# Side-chain changes in a minibinder against a PE family protein

The target was a PE family protein from Pseudonocardiaceae.

Target sequence: MDHSWEPSHPLEAVYRARDALQEAVTEQPHMDLTKQDLPSYGRALRATLDNLGDLARLLSEQVDRIDRDRLYRGTLSDHPYEVIDTAVDHLIELRRTLETAARHTESYRSDAEHVHHNTRDEHRPRED

Starting binder sequence: DELEEILRILSRMYDFIADLYEAAEAIAEDEDEDSEETRRLIEALRGVLVRISDARSAIRELMQ

In silico complex, binder last:
Amino acid sequence: MDHSWEPSHPLEAVYRARDALQEAVTEQPHMDLTKQDLPSYGRALRATLDNLGDLARLLSEQVDRIDRDRLYRGTLSDHPYEVIDTAVDHLIELRRTLETAARHTESYRSDAEHVHHNTRDEHRPRED
Amino acid sequence: DELEEILRILSRMYDFIADLYEAAEAIAEDEDEDSEETRRLIEALRGVLVRISDARSAIRELMQ
Repeated sequence: MDHSWEPSHPLEAVYRARDALQEAVTEQPHMDLTKQDLPSYGRALRATLDNLGDLARLLSEQVDRIDRDRLYRGTLSDHPYEVIDTAVDHLIELRRTLETAARHTESYRSDAEHVHHNTRDEHRPRED
Repeated sequence: DELEEILRILSRMYDFIADLYEAAEAIAEDEDEDSEETRRLIEALRGVLVRISDARSAIRELMQ
């Protein structure tokens, strides 16, 4: 392992994260996903959703750079920029929705831990 | 073809999010541990699936 590794393309990093999480999800149905396991899956889920959000951003940039000259040659009365802008807008919204899902994954993990402690403390306002 | 590559990537995202959505729904049903946070996560995942479908449709329109 003496090679200097080039930085992974973000697409490849997302594929690796997807495959790893897919494998973990497949094994977890056999083990019955439970609340006890959710903190570990919450972190992996959050990281994966963040990576997918970054991928959606990169895809929006790639679509925005499409050679508009080729689109112009194919249409005279169409508005090719509007079609490109619509695709870019959907990818931007995808990124934002993935970010929202990632935040819910983090909030879900944190609340599960607090509920466990609150049940044990019986109305104590806080730990010391 | 760049657009075809983008469609393939979005389809892999779709498959991943769909599997995650189904697993989260199965946990919520089987455990009878119905929490508001679980519902919000499931709703966000469903929203991601809709957004991926919209993005794929728009990109397919670019290809026609």

All structures and outcomes described here were computed, and remain plausible predictions that no measurement has verified.

## The first helix and its neighbours

The first variant changed the binder's glutamate 2, which had no stable contact with the target, to leucine. The change was predicted to be detrimental relative to the starting design. Leu2 reached the target's Leu11, and the contacts did not explain the loss.

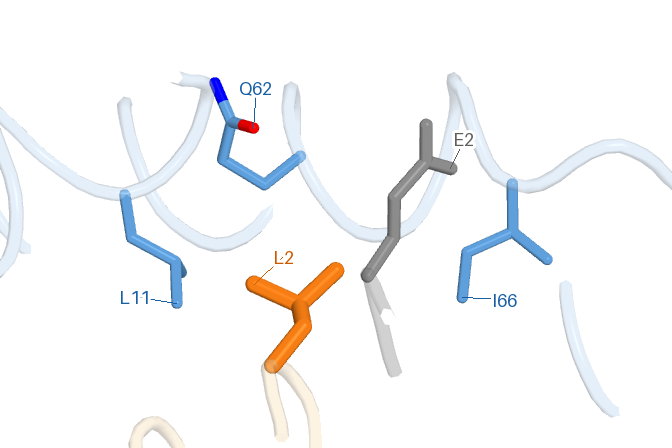
Glutamate 2 to leucine beside target Leu11, Gln62 and Ile66, with the old side chain gray, the new one orange and target residues blue. Each close-up shows one of several predicted models, with close polar atoms joined by dashes; the text follows the consensus of the predictions, so the two can differ.

The second variant changed leucine 20 to tryptophan, isoleucine 27 to histidine, glutamate 37 to leucine and leucine 41 to serine. The old residues had touched target Leu45, Leu33, Tyr108 and Thr105, respectively. Predicted affinity diminished. Trp20 spread across target Met31, Tyr41, Ala44 and Leu45, but Ser41 only grazed the surface. Losing leucine's nonpolar packing may have outweighed the ring's added contact.

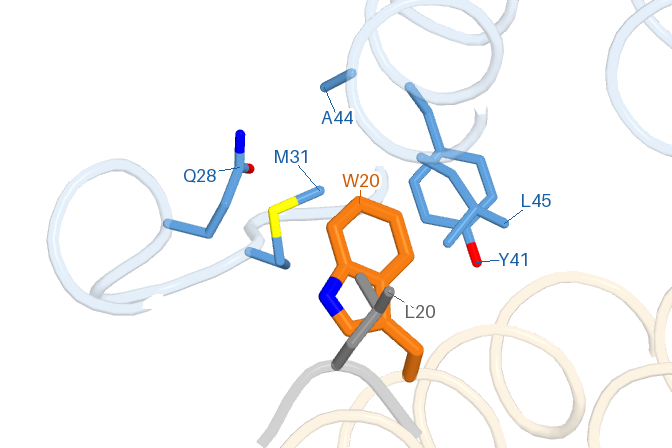
Leucine 20 to tryptophan, with target Met31, Tyr41, Ala44 and Leu45.

Next, phenylalanine 16 was changed to tyrosine, isoleucine 27 to phenylalanine and glutamate 37 to serine. Phe16 had rested against target Leu21, Thr48 and Leu52, and Glu37 near the like-charged target Asp111. The modelled result was equivalent to the starting design. Tyr16 reached target Ala24, Val25 and Gln28, and Ser37 hydrogen-bonded to Asp111, so relieving the apparent repulsion brought no net gain in this combination.

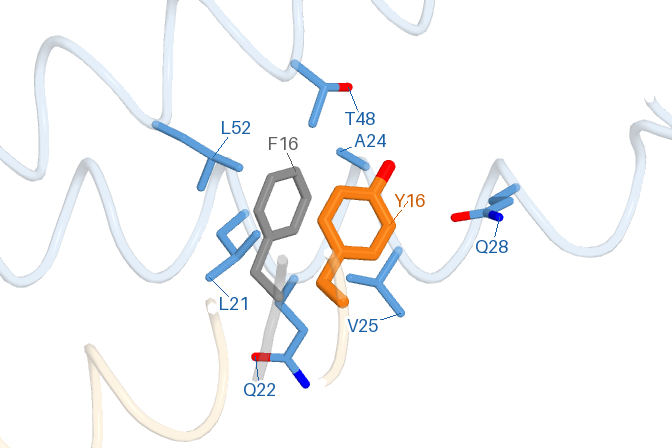
Phenylalanine 16 to tyrosine, with target Leu21, Val25, Gln28, Thr48 and Leu52.

Another variant changed methionine 13 to tryptophan, glutamate 37 to threonine, leucine 41 to isoleucine and isoleucine 59 to leucine. Met13 had lain against target Leu52 and Leu55, while Ile59 had skimmed target Ala87 and Leu91. It was predicted to perform far worse than the starting design. Trp13 extended to target Ala56, Leu59 and Leu94, but the binder's Ile9 lost target Leu55 and Leu59, and its Phe16 lost Leu52. The rigid ring may have wedged its neighbours away.

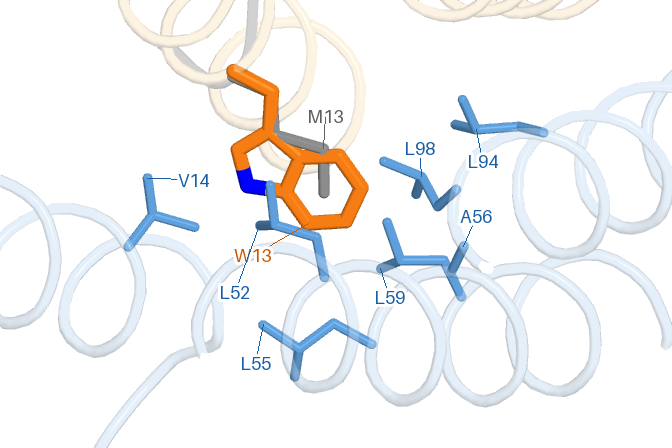
Methionine 13 to tryptophan, with target Leu52, Leu55, Ala56, Leu59 and Leu94.

## The second helix and the connecting loop

Isoleucine 6 to valine, aspartate 19 to glutamate, valine 48 to phenylalanine and isoleucine 52 to leucine were tried together. Ile6 had met target Leu59, Val48 target Thr97 and Leu98, and Ile52 target Leu94; Asp19 had no lasting partner. Binding was expected to be far worse. The binder could not be placed reliably on the target, so crowding by the larger Phe48 remained only a conjecture.

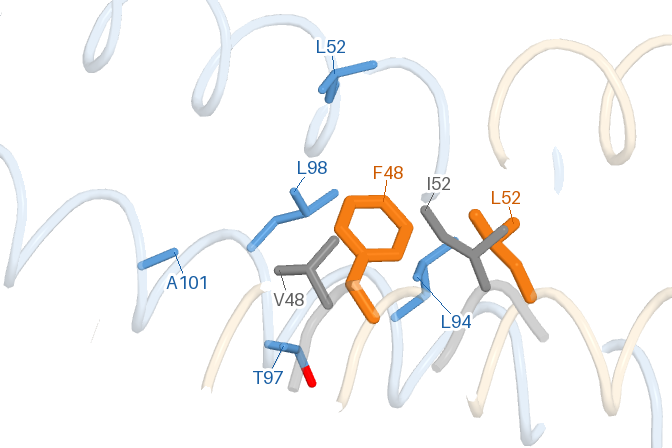
Valine 48 to phenylalanine and isoleucine 52 to leucine, with target Leu94, Thr97 and Leu98.

The next variant changed phenylalanine 16 to tryptophan, isoleucine 27 to valine and glutamate 33 to isoleucine. From the loop, Glu33 had formed a salt bridge with target Lys35. The predicted effect was detrimental. The salt bridge disappeared, Trp16 no longer touched target Thr48, and Val27 exchanged target Leu33 for Leu38. Either the lost charge pair or the oversized ring could have contributed.

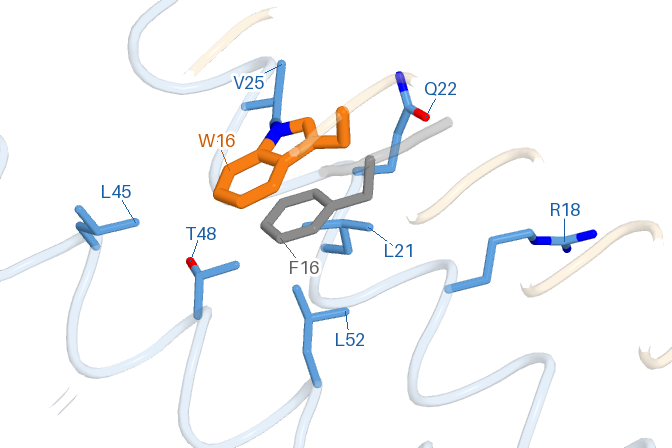
Phenylalanine 16 to tryptophan, with target Leu21, Val25, Thr48 and Leu52.

Aspartate 19 to glutamate was then combined with glutamate 31 to phenylalanine, glutamate 37 to asparagine and leucine 62 to asparagine. Glu31 had brushed target Thr34, and Leu62 had covered target Val83 and Ile84. Computed affinity fell sharply. Although Phe31 gained target Lys35 and Leu38, Asn62 put a polar amide against target Leu71, Val83 and Ile84. Such a group sheds water without finding hydrogen-bond partners, a plausible cost here.

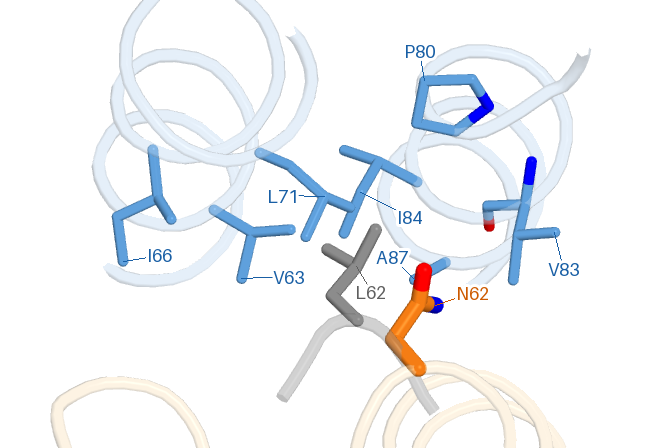
Leucine 62 to asparagine, with target Leu71, Val83 and Ile84.

## The loop end of the first helix

Isoleucine 27, which had leaned on target Leu33, was changed alone to glutamate. The modelled result was better than the starting design, and this became the best design so far. Glu27 lay against target Leu38. That contact alone did not explain the gain, though a long polar side chain may suit the edge of the interface, near target Lys35.

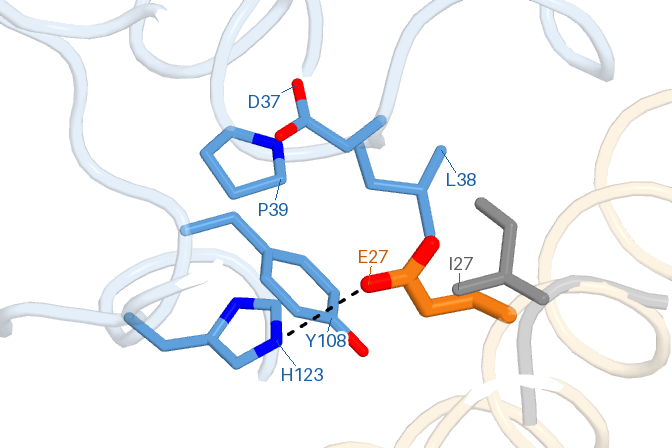
Isoleucine 27 to glutamate, with the old binder overlaid on the new pose, beside target Leu38 and Tyr108.

On that background, leucine 20 was changed to alanine, alanine 24 to phenylalanine and arginine 40 to glutamate. Leu20 had contacted target Leu45 and Leu49, Ala24 had hardly reached target Leu38, and Arg40 had met target His104. This variant was predicted to outperform the best design so far, and replaced it. Phe24 engaged target Leu33, Tyr41, Leu45 and Tyr108, while Glu40 kept His104. Shrinking position 20 probably made room for a ring one helical turn away, although no change was isolated.

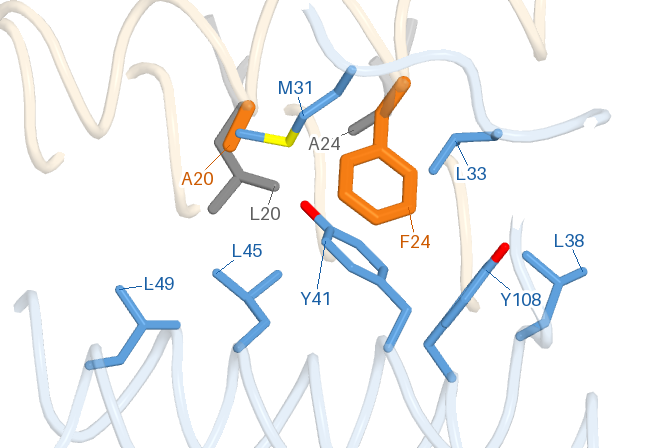
Leucine 20 to alanine and alanine 24 to phenylalanine, with target Leu33, Tyr41, Leu45 and Tyr108.

Phenylalanine 16 to tyrosine returned, with glutamate 37 to proline and glutamate 61 to arginine. Phe16 now lay among target Val25, Gln28, Leu45, Thr48 and Leu52, Glu37 by target Ser107 and Asp111, and Glu61 on target Val83. Binding was expected to match the best design so far, which was kept. Tyr16 hydrogen-bonded to Gln28 and Thr48, and Arg61 formed a salt bridge with target Asp78. These bonds may merely have replaced bonds to water.

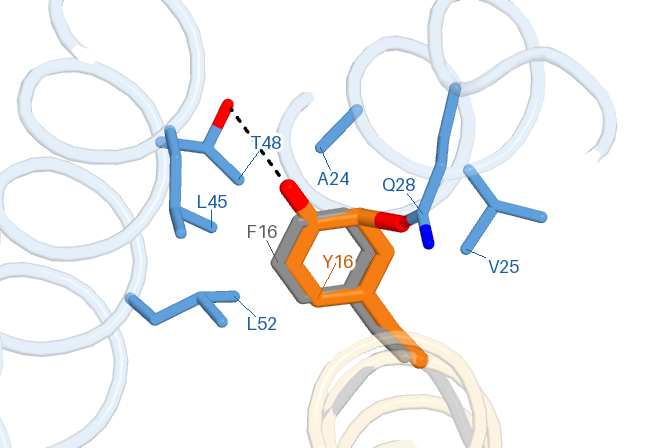
Phenylalanine 16 to tyrosine, with target Gln28, Leu45, Thr48 and Leu52.

## The aromatic centre and its flanks

The next changes were arginine 12 to leucine, aspartate 19 to phenylalanine, aspartate 54 to asparagine and leucine 62 to isoleucine. Arg12 had touched target Leu21 and hydrogen-bonded to Gln22, Asp19 had grazed target Met31, Asp54 had met target His90, and Leu62 still covered Val83 and Ile84. The set was predicted to be beneficial and was carried forward. Leu12 kept Leu21 and Gln22 without the hydrogen bond, Phe19 reached target Gln28, Pro29 and Leu33, and Ile62 added target Leu71 and Ala87. Broader nonpolar coverage was the likely shared benefit.

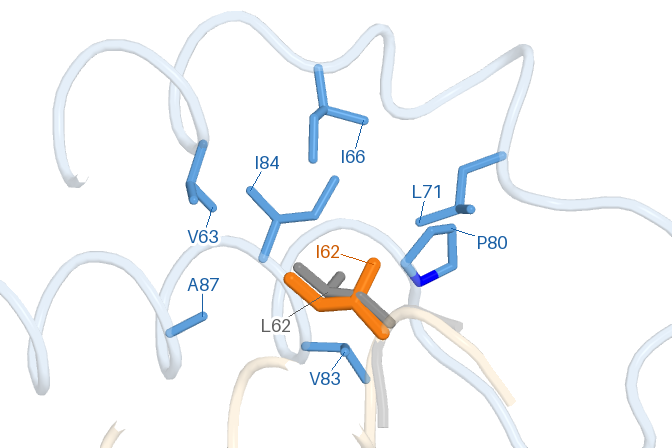
Leucine 62 to isoleucine, with target Leu71, Val83, Ile84 and Ala87.

Phenylalanine 16 was then changed to aspartate, phenylalanine 24 to alanine and glutamate 27 to proline. Both rings had touched target Leu45 and its surroundings, and Glu27 had hydrogen-bonded to target Tyr108. Predicted affinity dropped below that of the best design so far. Asp16 met only target Arg18, Ala24 made marginal contact and Pro27 held none. Removing the rings probably uncovered the nonpolar surface, and proline may also have disturbed the helix.

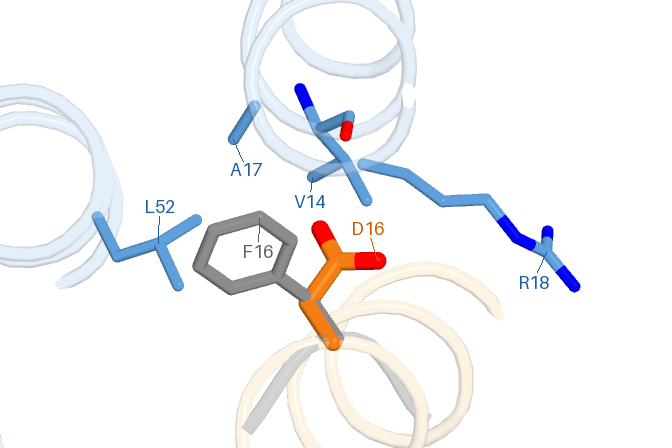
Phenylalanine 16 to aspartate, with the old binder overlaid on the new pose, beside target Arg18 and Leu52.

Another variant changed glutamate 2 to leucine, isoleucine 17 to valine and glutamate 37 to proline. Glu2 had lightly touched target Leu11 and Gln62, Ile17 had skimmed target Leu49, Leu52 and Leu98, and Glu37 remained near Asp111. The computed result was equivalent, so none was kept. Leu2 settled on Gln62, Val17 stayed marginal and Pro37 retained only Asp111, suggesting that these positions contributed little in this design.

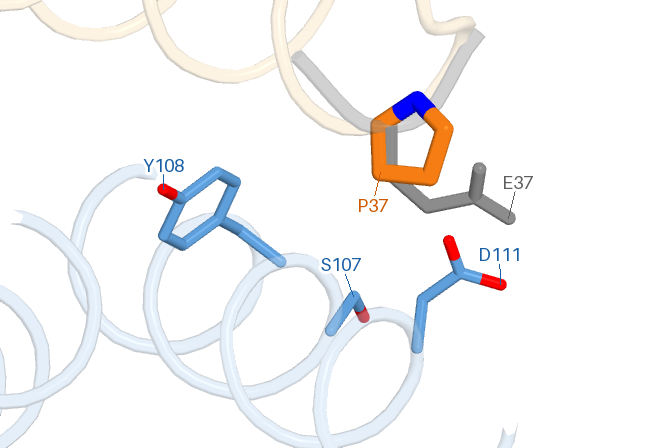
Glutamate 37 to proline, with target Ser107, Tyr108 and Asp111.

Glutamate 27 to lysine was tried with glutamate 40 to methionine and alanine 44 to glycine. Glu27 had contacted target Leu38 and Tyr108, Glu40 target His104, and Ala44 target Ala101 and His104. Predicted performance was on par with the best design so far, which stood. Lys27 kept Leu38 but lost the hydrogen bond to Tyr108, Met40 kept His104, and Gly44 made only faint contact. The tolerated charge reversal suggested that position 27 did not require an acid.

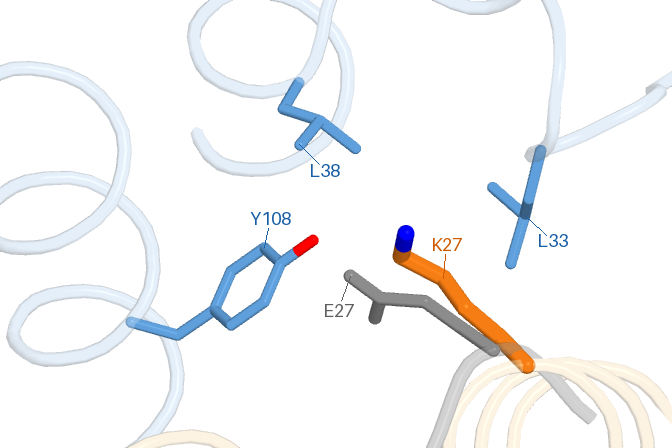
Glutamate 27 to lysine, with target Leu33, Leu38 and Tyr108.

Phenylalanine 16 to tyrosine was next paired with alanine 23 to valine and serine 53 to threonine. Phe16 had contacted target Leu21, Ala24, Gln28, Leu45, Thr48 and Leu52; Ala23 had just reached target Leu33, and Ser53 had no steady partner. Binding was expected to improve, and this became the best design so far. Tyr16 gave up Leu52 but hydrogen-bonded to Thr48, and Val23 filled in against Leu33 and target Tyr41. Since earlier tyrosine variants had been neutral, valine's added packing was a plausible contributor.

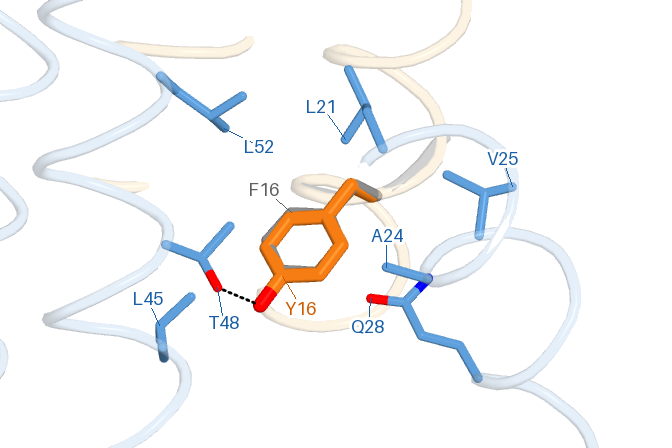
Phenylalanine 16 to tyrosine, with target Leu21, Gln28, Leu45 and Thr48.

Tyrosine 16, with its bond to target Thr48, was changed back to phenylalanine, alongside aspartate 34 to proline and glutamate 37 to alanine. Asp34 had no stable contact, and Glu37 had touched target Ser107, Tyr108 and Asp111. The predicted effect was inconsequential, and the best design so far was kept. Phe16 regained target Leu52, while Ala37 touched only Asp111. The ring at position 16 appeared to matter more than its hydroxyl.

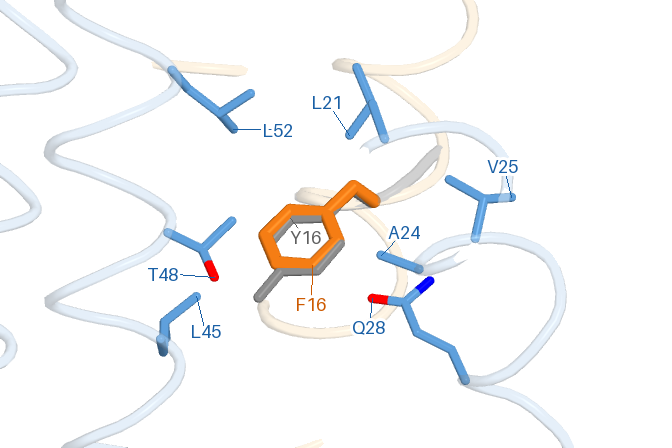
Tyrosine 16 to phenylalanine, with target Leu21, Leu45, Thr48 and Leu52.

## The leucine-rich surface between the helices

Alanine 55, in slight contact with target His90 and Leu91, was changed alone to histidine. Computed affinity diminished against the best design so far. His55 pressed on both residues and hydrogen-bonded to His90, but the binder's Leu10 lost Leu91. The larger polar ring probably displaced more useful nonpolar packing.

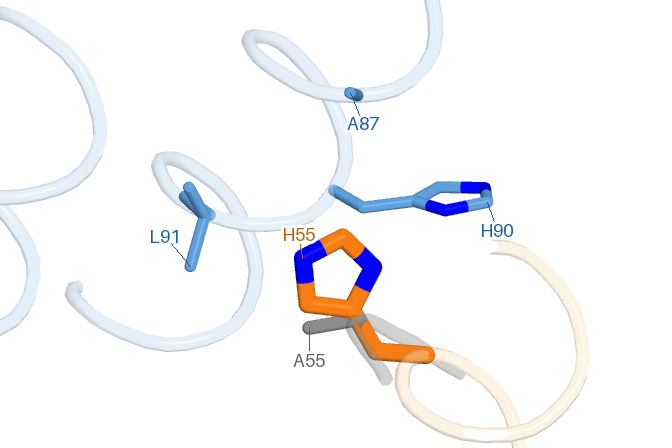
Alanine 55 to histidine, with target Ala87, His90 and Leu91.

A further variant changed methionine 13 to isoleucine, alanine 20 to valine, glutamate 40 to leucine and isoleucine 59 to leucine. Met13 had spanned target Leu21, Leu52 and Leu55, Ala20 had touched target Tyr41 and Leu45, Glu40 target His104, and Ile59 had grazed target Val63, Ala87 and Leu91. The modelled result was worse than the best design so far. Ile13 lost Leu55, Val20 lost Tyr41, and the binder's Tyr16 lost its bond to target Thr48. Branched side chains may have fitted poorly at 13 and 20, though leucine 59 had also accompanied the other unfavourable change at 13.

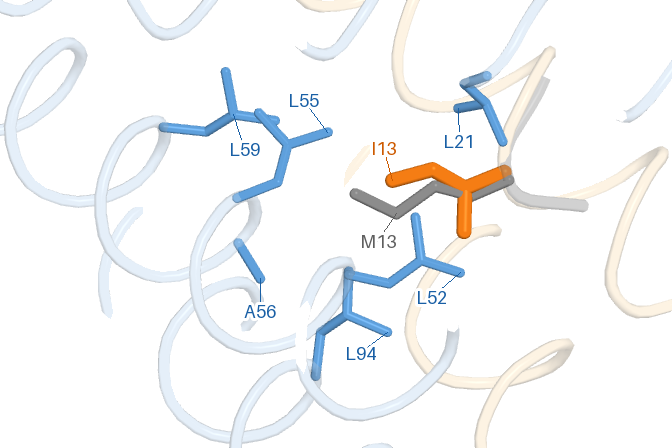
Methionine 13 to isoleucine, with target Leu21, Leu52 and Leu55.

## The interface as a whole

The best design overall was the variant that introduced Tyr16, Val23 and Thr53. It also carried Leu12, Phe19, Ala20, Phe24, Glu27, Glu40, Asn54 and Ile62, and was predicted, with a confidently modelled interface, to bind far better than the starting design.

Final binder sequence: DELEEILRILSLMYDYIAFAYEVFEAEAEDEDEDSEETRELIEALRGVLVRITNARSAIREIMQ

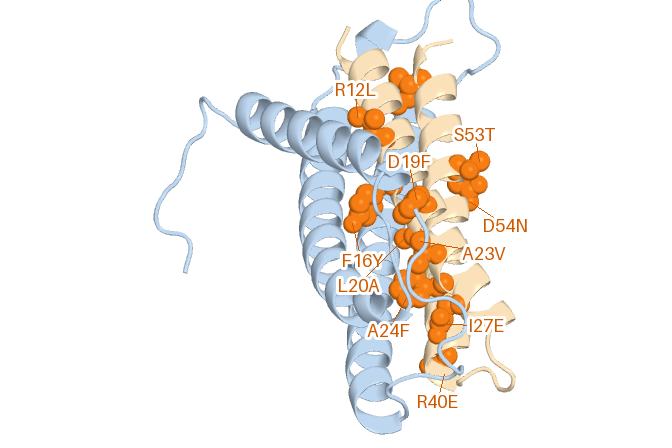
The whole final complex, with the target pale blue, the binder pale orange and side chains that differ from the start as orange spheres.

The predictions favored a largely nonpolar face across both binder helices. On the first, Ile6, Ile9, Leu10 and the flexible Met13 covered target Leu52, Leu55, Leu59 and Leu91. Position 16 suited phenylalanine or tyrosine, and a small residue at 20 with phenylalanine at 24 fitted target Tyr41, Leu45 and Tyr108, flanked by nonpolar residues at 12, 19 and 23. On the second, aliphatic residues at 41, 48, 52 and 62 followed the target from Tyr108 to Val83. At the edge, position 27 accepted glutamate or lysine, and position 37 tolerated several substitutions.

The predictions disfavored histidine at 55 and, less certainly because the changes were grouped, tryptophan at 13, 16 or 20, phenylalanine at 48, small polar residues at 41 or 62, and removal of the rings at 16 and 24. Overall, they favored side chains that covered the target's nonpolar surface without displacing their neighbours.